A tyrosine on a beta strand of the target lay at the heart of this binding site, with several binder side chains gathered around its ring. The target was the response regulator of RpoS from Methanoregulaceae, possibly just one domain of it, and the binder was a nanobody of 116 residues. All structures and binding effects described here were computed, not measured.

Target sequence: MISVLLVDDEVQFLEVTRMFLEKGRGIRVTTATSGEQALELLGHHRFDAIISDYAMPGMNGIEFMKRVKAMGDDTPFIIFTGKGREDVVIDALNFGADLYLEKSPDPRTQFSEMMQKVKNIVAIRADIQVAREKMRIFSSVMERFPGMVFRIRLEGREAVLFASAGAELLTGYPADDLVRGDPVFGMLIVQEDRDRVDKVRRTALRSGDGYHVQYRLITRSGDEKRVMEGGFAVPGNDGGVLEGYILDLDSICHGSTLPGHQESSSLR

Starting nanobody: EVQLVESGGGLVQAGGSLRLSCAASGSIGRIFDMGWYRQAPGKQRVVVASITSEGATSYSNSVKGRFTISRDNAKNTVYLQMNSLKPEDTAVYYCWLVEYNLRIYWGQGTQVTVSS

Predicted structure:
């Protein structure tokens, strides 16, 4: 059952729209004749979506939306406006409206589109919440592990598809930065180790076997860490994807070593 | 569902030895890697050693030459022989394992205390 708050100063429009939306089952509509009335309802009730007319006396639909968002309420917000009001649409989207609807002279088309948009945005929000909960659980499990969990694509443009929160402790870069390729993760590998690591990884892709490789990472702060990477190819993947983990075996603090360490073997 | 239980910890004098063991029980899949990490009070977790199903090993520099990791694949058990123990080895030691589906498990830990 989808619960909708419908806000418009025209009582006849509210009644007709409510009747149409509720006719198909699965949607329940609560109506308000002003932004002020709607805000009071939001203080006491939860809704799955808000549909508000723009042109209302006193508090218009965009002002109403700003008030809702200022309360910390992220309920999907749909602005309902007249044809040719591109200025209202731009403002609504700039202030974070999720969708807009244009008024139509054909009530059947208008209400059908309204129903479809409400169902779509509620479904999208539900899918996002499921994905967020899965990611939260996964991240919580990986926080105890003293390293980083990853998924990377090697075929075509190399990319980090996923990195656990442990990436920041290991490399000094947030996981999201690595996923954006800023920095490119492969460039954190000490130059002398890059070809060897690449060959091991690509051999694992071709064979489908698991792999292990030790190498040196340079962190954001300039520290060198000796790491062990273990991983395997993702089955049934034509895109050349590996997943695995990286452990920090030791670190060498850059600039805090004794004179000569950079000359011999420990700082490559 | 899966449980890892460490044993073999305790109090030992500097220069002494301990042998840790960790057995995996429950419904566990195909194991990729096993290993040990440790956490001293107020410090971050650090890796001690890891071992592959084929027996290839990796050690942190702080324990290399003093500690030996081994595993018994038939028993789903990993061992850590700790020799020449130092006060700085004092920590809670945790075993961990990784399945081929990248599920990672770890135990509740066993205390190792090395007195000077």

Residues are numbered sequentially along each chain, without an antibody numbering scheme. The central tyrosine, target Tyr245, touched binder Phe32 and Asp33 from CDR1 and Trp96 and Val98 from CDR3. CDR2 reached the target's His212, Gln214 and Leu249, while the framework met a loop running from Arg144 to Pro146. Each variant was compared with the working design, the best one up to that point, which began as the starting nanobody.

The first variant changed Thr52 to Ser in CDR2 and Ile104 to Leu in CDR3, and the pair was predicted to be harmless. Thr52 had packed against target His212, which the smaller serine only grazed. Leu104 kept the isoleucine's contact with target Phe145 and also reached Met142. A small loss may have offset a small gain, or neither change may have mattered much. The starting nanobody remained the working design.

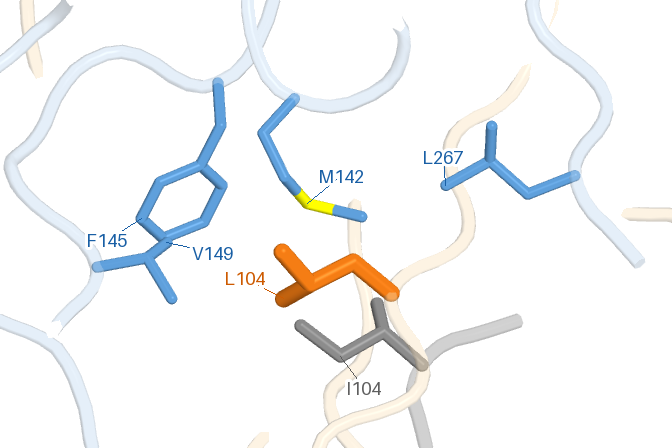
Ile104 to Leu near target Met142, Phe145 and Val149, with the old side chain in gray, the new one in orange and target residues in blue. Throughout, dashed lines are the polar contacts of just the one model drawn; the description keeps to bonds found in a majority of the models.

Changing Phe32 to Ile in CDR1 brought a large predicted loss. The phenylalanine had lain across target Gly230 and Gly231, bordered by Gly210, His212, Phe232 and Tyr245. Glycines have no side chain, so they leave backbone exposed for a flat ring to rest on. A shorter, branched isoleucine probably could not cover that surface, although the variant gave no reliable pose to confirm this. Phe32 stayed.

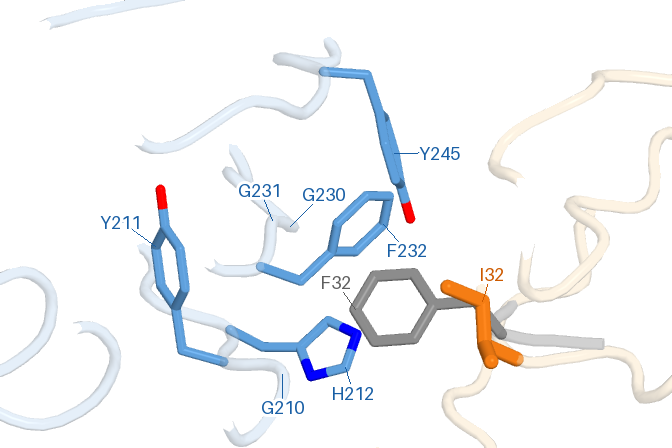
Phe32 to Ile, overlaid on the earlier pose, with target His212, Gly230, Gly231, Phe232 and Tyr245.

With Val98 changed to Leu in CDR3, predicted binding was much weaker. Valine had packed against target Tyr245, and the leucine variant could not be placed on the target with confidence. Both residues are hydrophobic, but valine branches at the beta carbon, next to the backbone, and leucine one carbon farther out. That difference in shape may have disturbed the packing or the loop itself, and valine was retained.

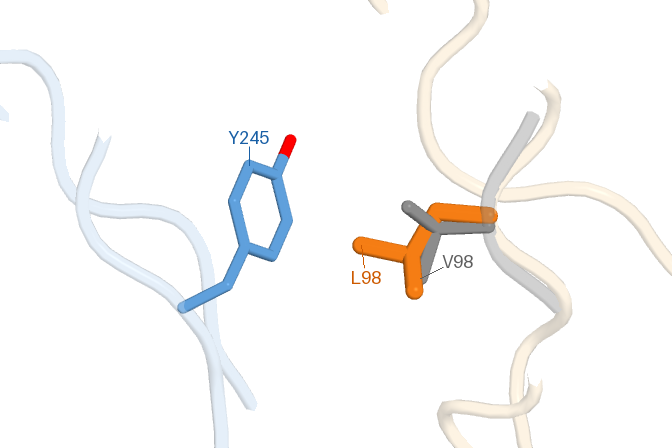
Val98 to Leu, overlaid on the earlier pose, beside target Tyr245.

Leu102 to Tyr, also in CDR3, was predicted to be very damaging. The leucine had nestled among target Val149, Phe232, Glu243 and Gly244. No dependable pose emerged for the tyrosine, but a plausible reading is that its long, rigid ring and hydroxyl did not fit the space that leucine filled. The change was discarded.

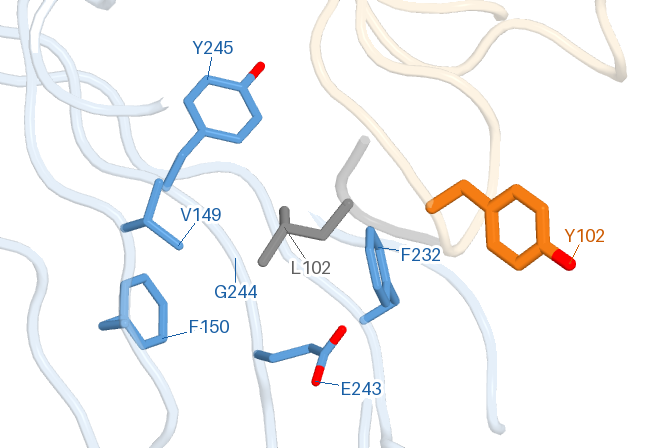
Leu102 to Tyr, overlaid on the earlier pose, among target Val149, Phe232, Glu243 and Gly244.

The next variant combined Ser58 to Ala in CDR2 with Glu99 to Gln in CDR3, and it was predicted to bind better. Alanine gave up the serine's hydrogen bond to target Gln214 but still packed against Leu249. Position 99 only brushed target Phe232, before and after. Elsewhere, binder Arg45 gained a hydrogen bond to the backbone of target Glu143, while binder Tyr100 and Trp106 came against target Phe232 and Met142, respectively.

A methyl group may suit the neighborhood of Leu249, and removing a negative charge near target Glu243 may have helped, but neither change was tested alone. The serine's hydrogen bond, at least, appeared dispensable. Both changes entered the working design.

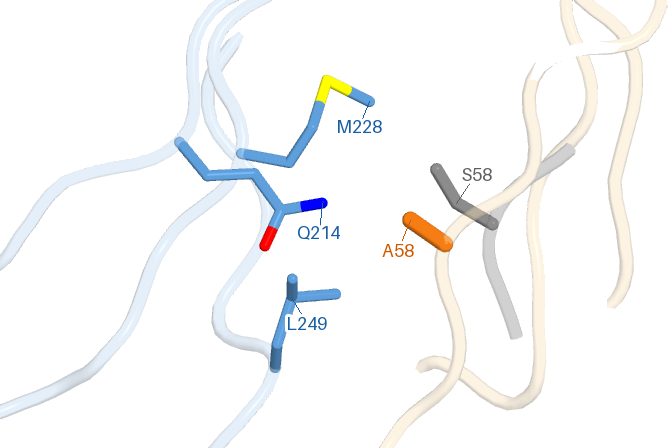
Ser58 to Ala with target Gln214, Met228 and Leu249.

Taking the new Ala58 to Leu produced a large predicted loss. The leucine packed against target Met228 instead of Leu249, and the nanobody shifted on the target. Binder Tyr59 lost its backbone hydrogen bond to target Arg226, and binder Asn61 lost its bonds to Asp250 and the Leu249 backbone. The extra bulk seems to have pushed this edge of the interface out of alignment, so alanine was kept.

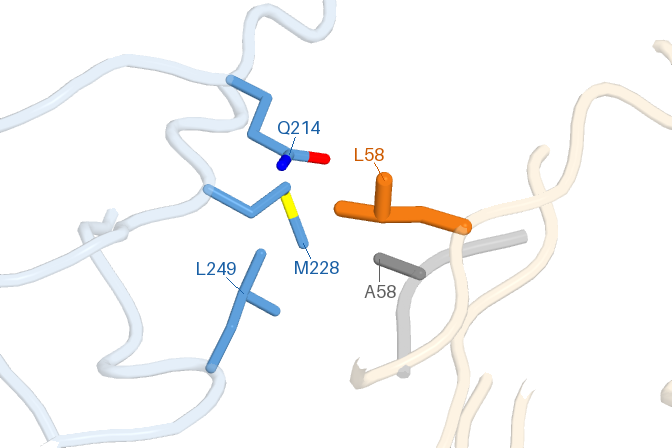
Ala58 to Leu with target Gln214, Met228 and Leu249.

A variant changing Phe32 to Tyr was predicted to bind much worse. Its ring kept all the phenylalanine's packing partners and added hydrogen bonds to the backbone of target Tyr211 and Gly231. The only contact lost was between binder Trp106 and target Met142, so the contacts do not explain the result well. Burying a hydroxyl means stripping away its water, a cost that the new bonds perhaps failed to repay. The working design kept its phenylalanine.

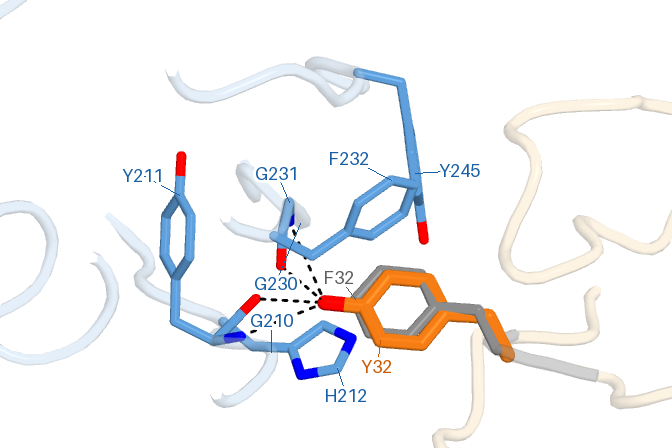
Phe32 to Tyr with target Tyr211, His212, Gly230, Gly231 and Tyr245.

Two CDR3 changes made together, Val98 to Ile and Asn101 to Tyr, were predicted to be tolerated. Ile98 stayed against target Tyr245 and extended to Phe145. Asn101 had scarcely met target Phe232 and Glu243, whereas the tyrosine packed on Phe232 and Pro235. Binder Trp106 again lost target Met142. Isoleucine shares valine's beta branch, which may explain why it fared differently from leucine, though Tyr101 could have masked a cost. With no net benefit, neither change was adopted.

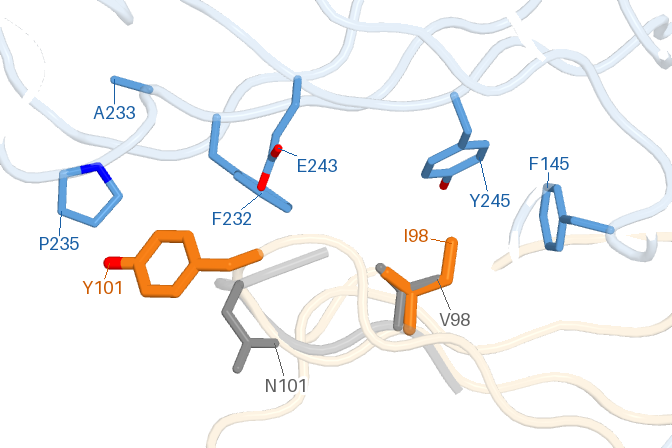
Val98 to Ile and Asn101 to Tyr with target Phe145, Phe232, Pro235 and Tyr245.

Ile104 to His was predicted to be very harmful. In the working design, the isoleucine rested on target Met142 and Phe145, a greasy patch where a helix gives way to a loop. The histidine variant had no trustworthy pose. Its polar ring probably found no suitable hydrogen-bonding partner on a surface that had accepted both isoleucine and leucine, and the change was dropped.

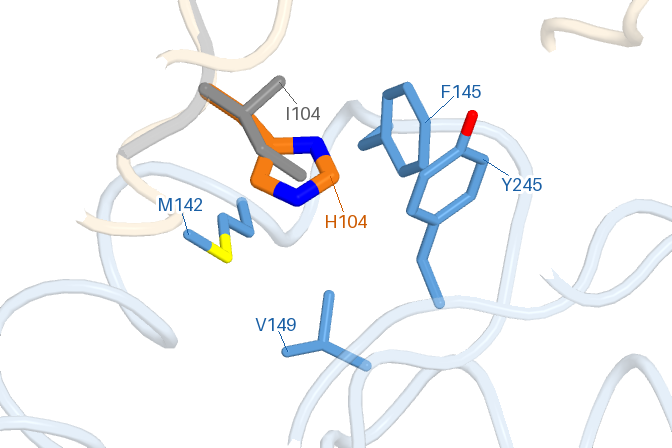
Ile104 to His, overlaid on the earlier pose, near target Met142, Phe145, Val149 and Tyr245.

When Asp33 in CDR1 was changed to Glu, predicted binding was weaker. Aspartate had hydrogen-bonded to and packed against both His212 and Tyr245 of the target, but glutamate held only Tyr245. The pose moved, separating binder Phe32 from target Gly231, Trp96 from Tyr245 and Leu102 from Val149, although Leu102 picked up Tyr245. Since the charge was unchanged, the likely cause was length: one more methylene spoiled the bridge between the target's rings. Asp33 remained.

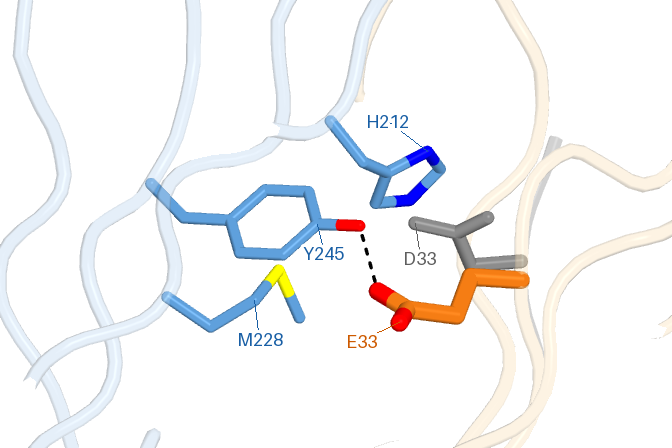
Asp33 to Glu with target His212, Met228 and Tyr245.

Pairing Phe32 to Leu with Thr57 to Arg in CDR2 gave a large predicted loss. Leucine still touched target Gly231, Phe232 and Tyr245, but no longer Gly210, His212 or Gly230. Position 57 made only glancing contact with target Gln214 in either form. Binder Tyr100 moved onto target Gly210 and hydrogen-bonded to its backbone, while binder Trp96 lost target Tyr245 and both Ile104 and Trp106 lost Met142. Poorer coverage at position 32 is the likelier cause, given the isoleucine result, but the arginine cannot be excluded. Both were set aside.

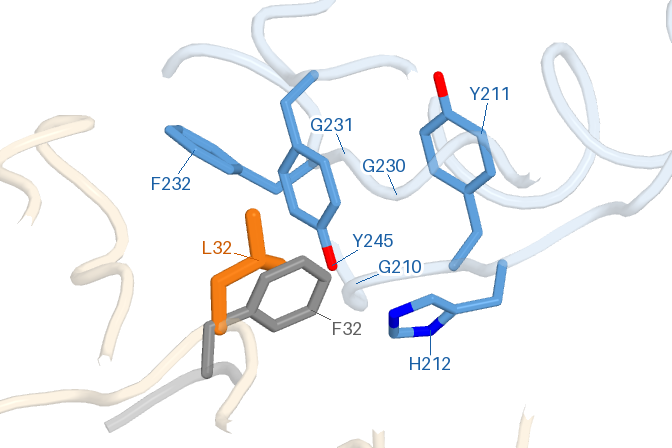
Phe32 to Leu with target Gly210, His212, Gly230, Gly231, Phe232 and Tyr245.

A variant carrying Thr52 to Glu and Tyr100 to Leu was predicted to bind far worse. Thr52 had packed on target His212 and Tyr100 on target Phe232, and the new complex was too uncertain to show what replaced those contacts. Glutamate may have put an unwelcome charge near binder Asp33, which also engaged His212, or the aromatic ring at position 100 may have been missed. The two effects could not be separated, and the working design stood.

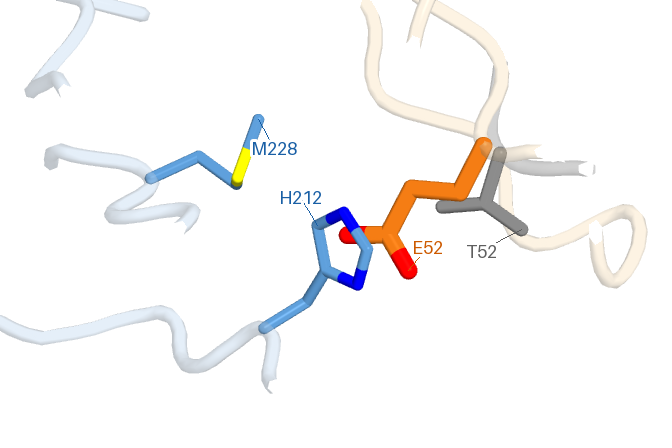
Thr52 to Glu, overlaid on the earlier pose, near target His212 and Met228.

Changing Ile104 to Phe brought a predicted gain. The ring kept the contacts with target Met142 and Phe145 and reached on to Val149 and Tyr245. Farther off, binder Ala58 gained contact with target Met228. Phenylalanine appeared to fill the hydrophobic hollow more completely than isoleucine or leucine, without the polarity of histidine. Phe104 joined the working design.

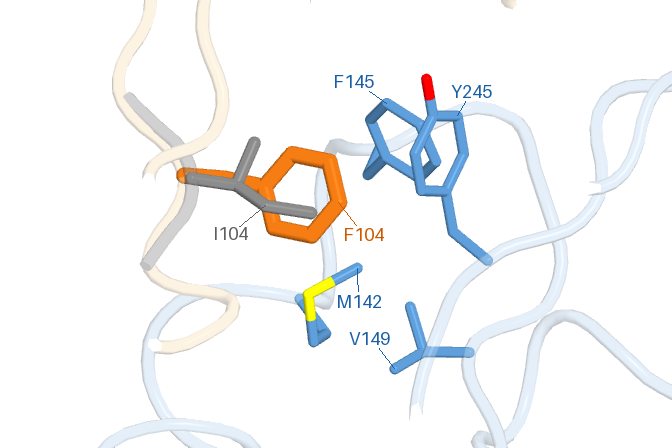
Ile104 to Phe with target Met142, Phe145, Val149 and Tyr245.

Phe32 to Trp was predicted to be harmless. The indole covered the same target residues as the phenyl ring, though binder Leu102 and Phe104 both lost touch with target Val149. Together with the earlier variants, this suggested that position 32 needed a broad aromatic face and had room for a larger one, but not for tyrosine's projecting hydroxyl. Tryptophan offered no advantage and was not carried forward.

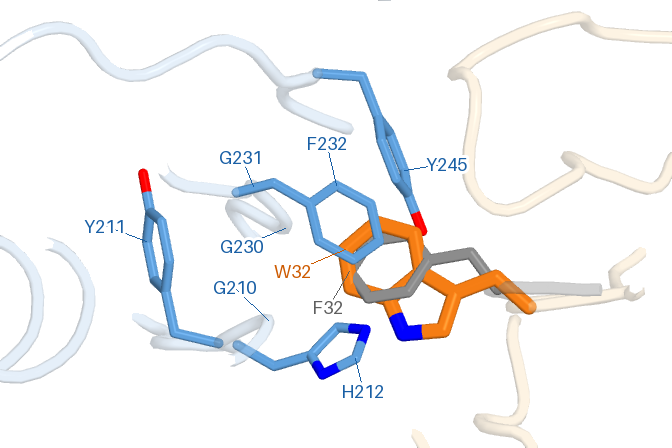
Phe32 to Trp with target Gly210, His212, Gly230, Gly231, Phe232 and Tyr245.

Arg103 to Tyr in CDR3 was predicted to be highly damaging. Neither side chain made a consistent contact with the target. Even so, binder Phe32 lost target Gly210, His212 and Gly230, while binder Asn61 gained packing on target Asp250. The local contacts offer no explanation; the arginine may have helped through its charge or by supporting the loop's shape. It was left in place.

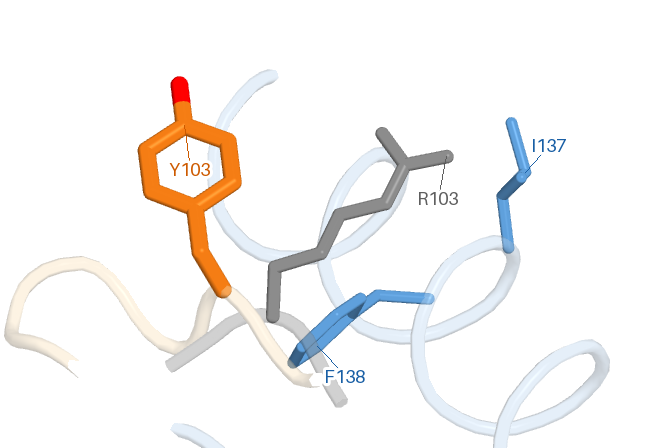
Arg103 to Tyr with target Ile137 and Phe138.

The best design overall carried Ser58 to Ala, Glu99 to Gln and Ile104 to Phe. Its predicted binding was much stronger than that of the starting nanobody, and its interface was modelled with moderate confidence.

Final nanobody: EVQLVESGGGLVQAGGSLRLSCAASGSIGRIFDMGWYRQAPGKQRVVVASITSEGATAYSNSVKGRFTISRDNAKNTVYLQMNSLKPEDTAVYYCWLVQYNLRFYWGQGTQVTVSS

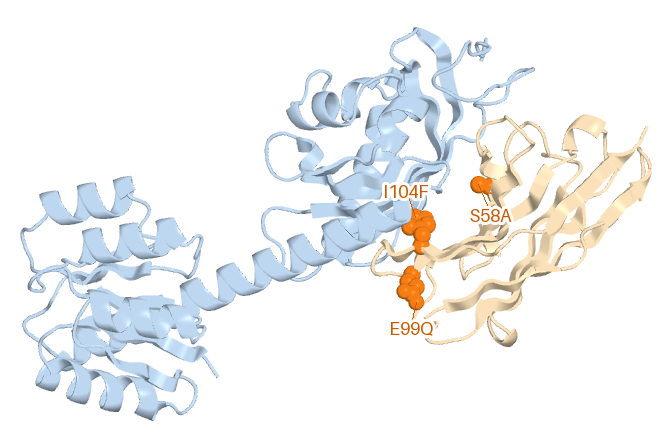
The whole final complex, with the target in pale blue, the binder in pale orange and the side chains that differ from the start as orange spheres.

For this target, the predictions favored phenylalanine or tryptophan at binder position 32, lying over target Gly230 and Gly231, and a short aspartate at 33 bridging target His212 and Tyr245. In CDR3 they favored a beta-branched residue at 98 against Tyr245, leucine at 102 beside Val149 and Phe232, and phenylalanine at 104 in the hollow by Met142 and Phe145. A small residue suited position 58, with alanine preferred in the company of Gln99. Binder Trp96, Trp106, Arg45 and Asn61 also supported the modelled interface, but were never varied.

The predictions argued against aliphatic residues or tyrosine at 32, a longer acid at 33, bulk at 58, leucine at 98, tyrosine at 102 or 103, and a polar ring at 104. Overall, they favored hydrophobic side chains closely matched to the shape of the surface around target Tyr245, and extra hydrogen bonds or contacts alone did not ensure a predicted gain.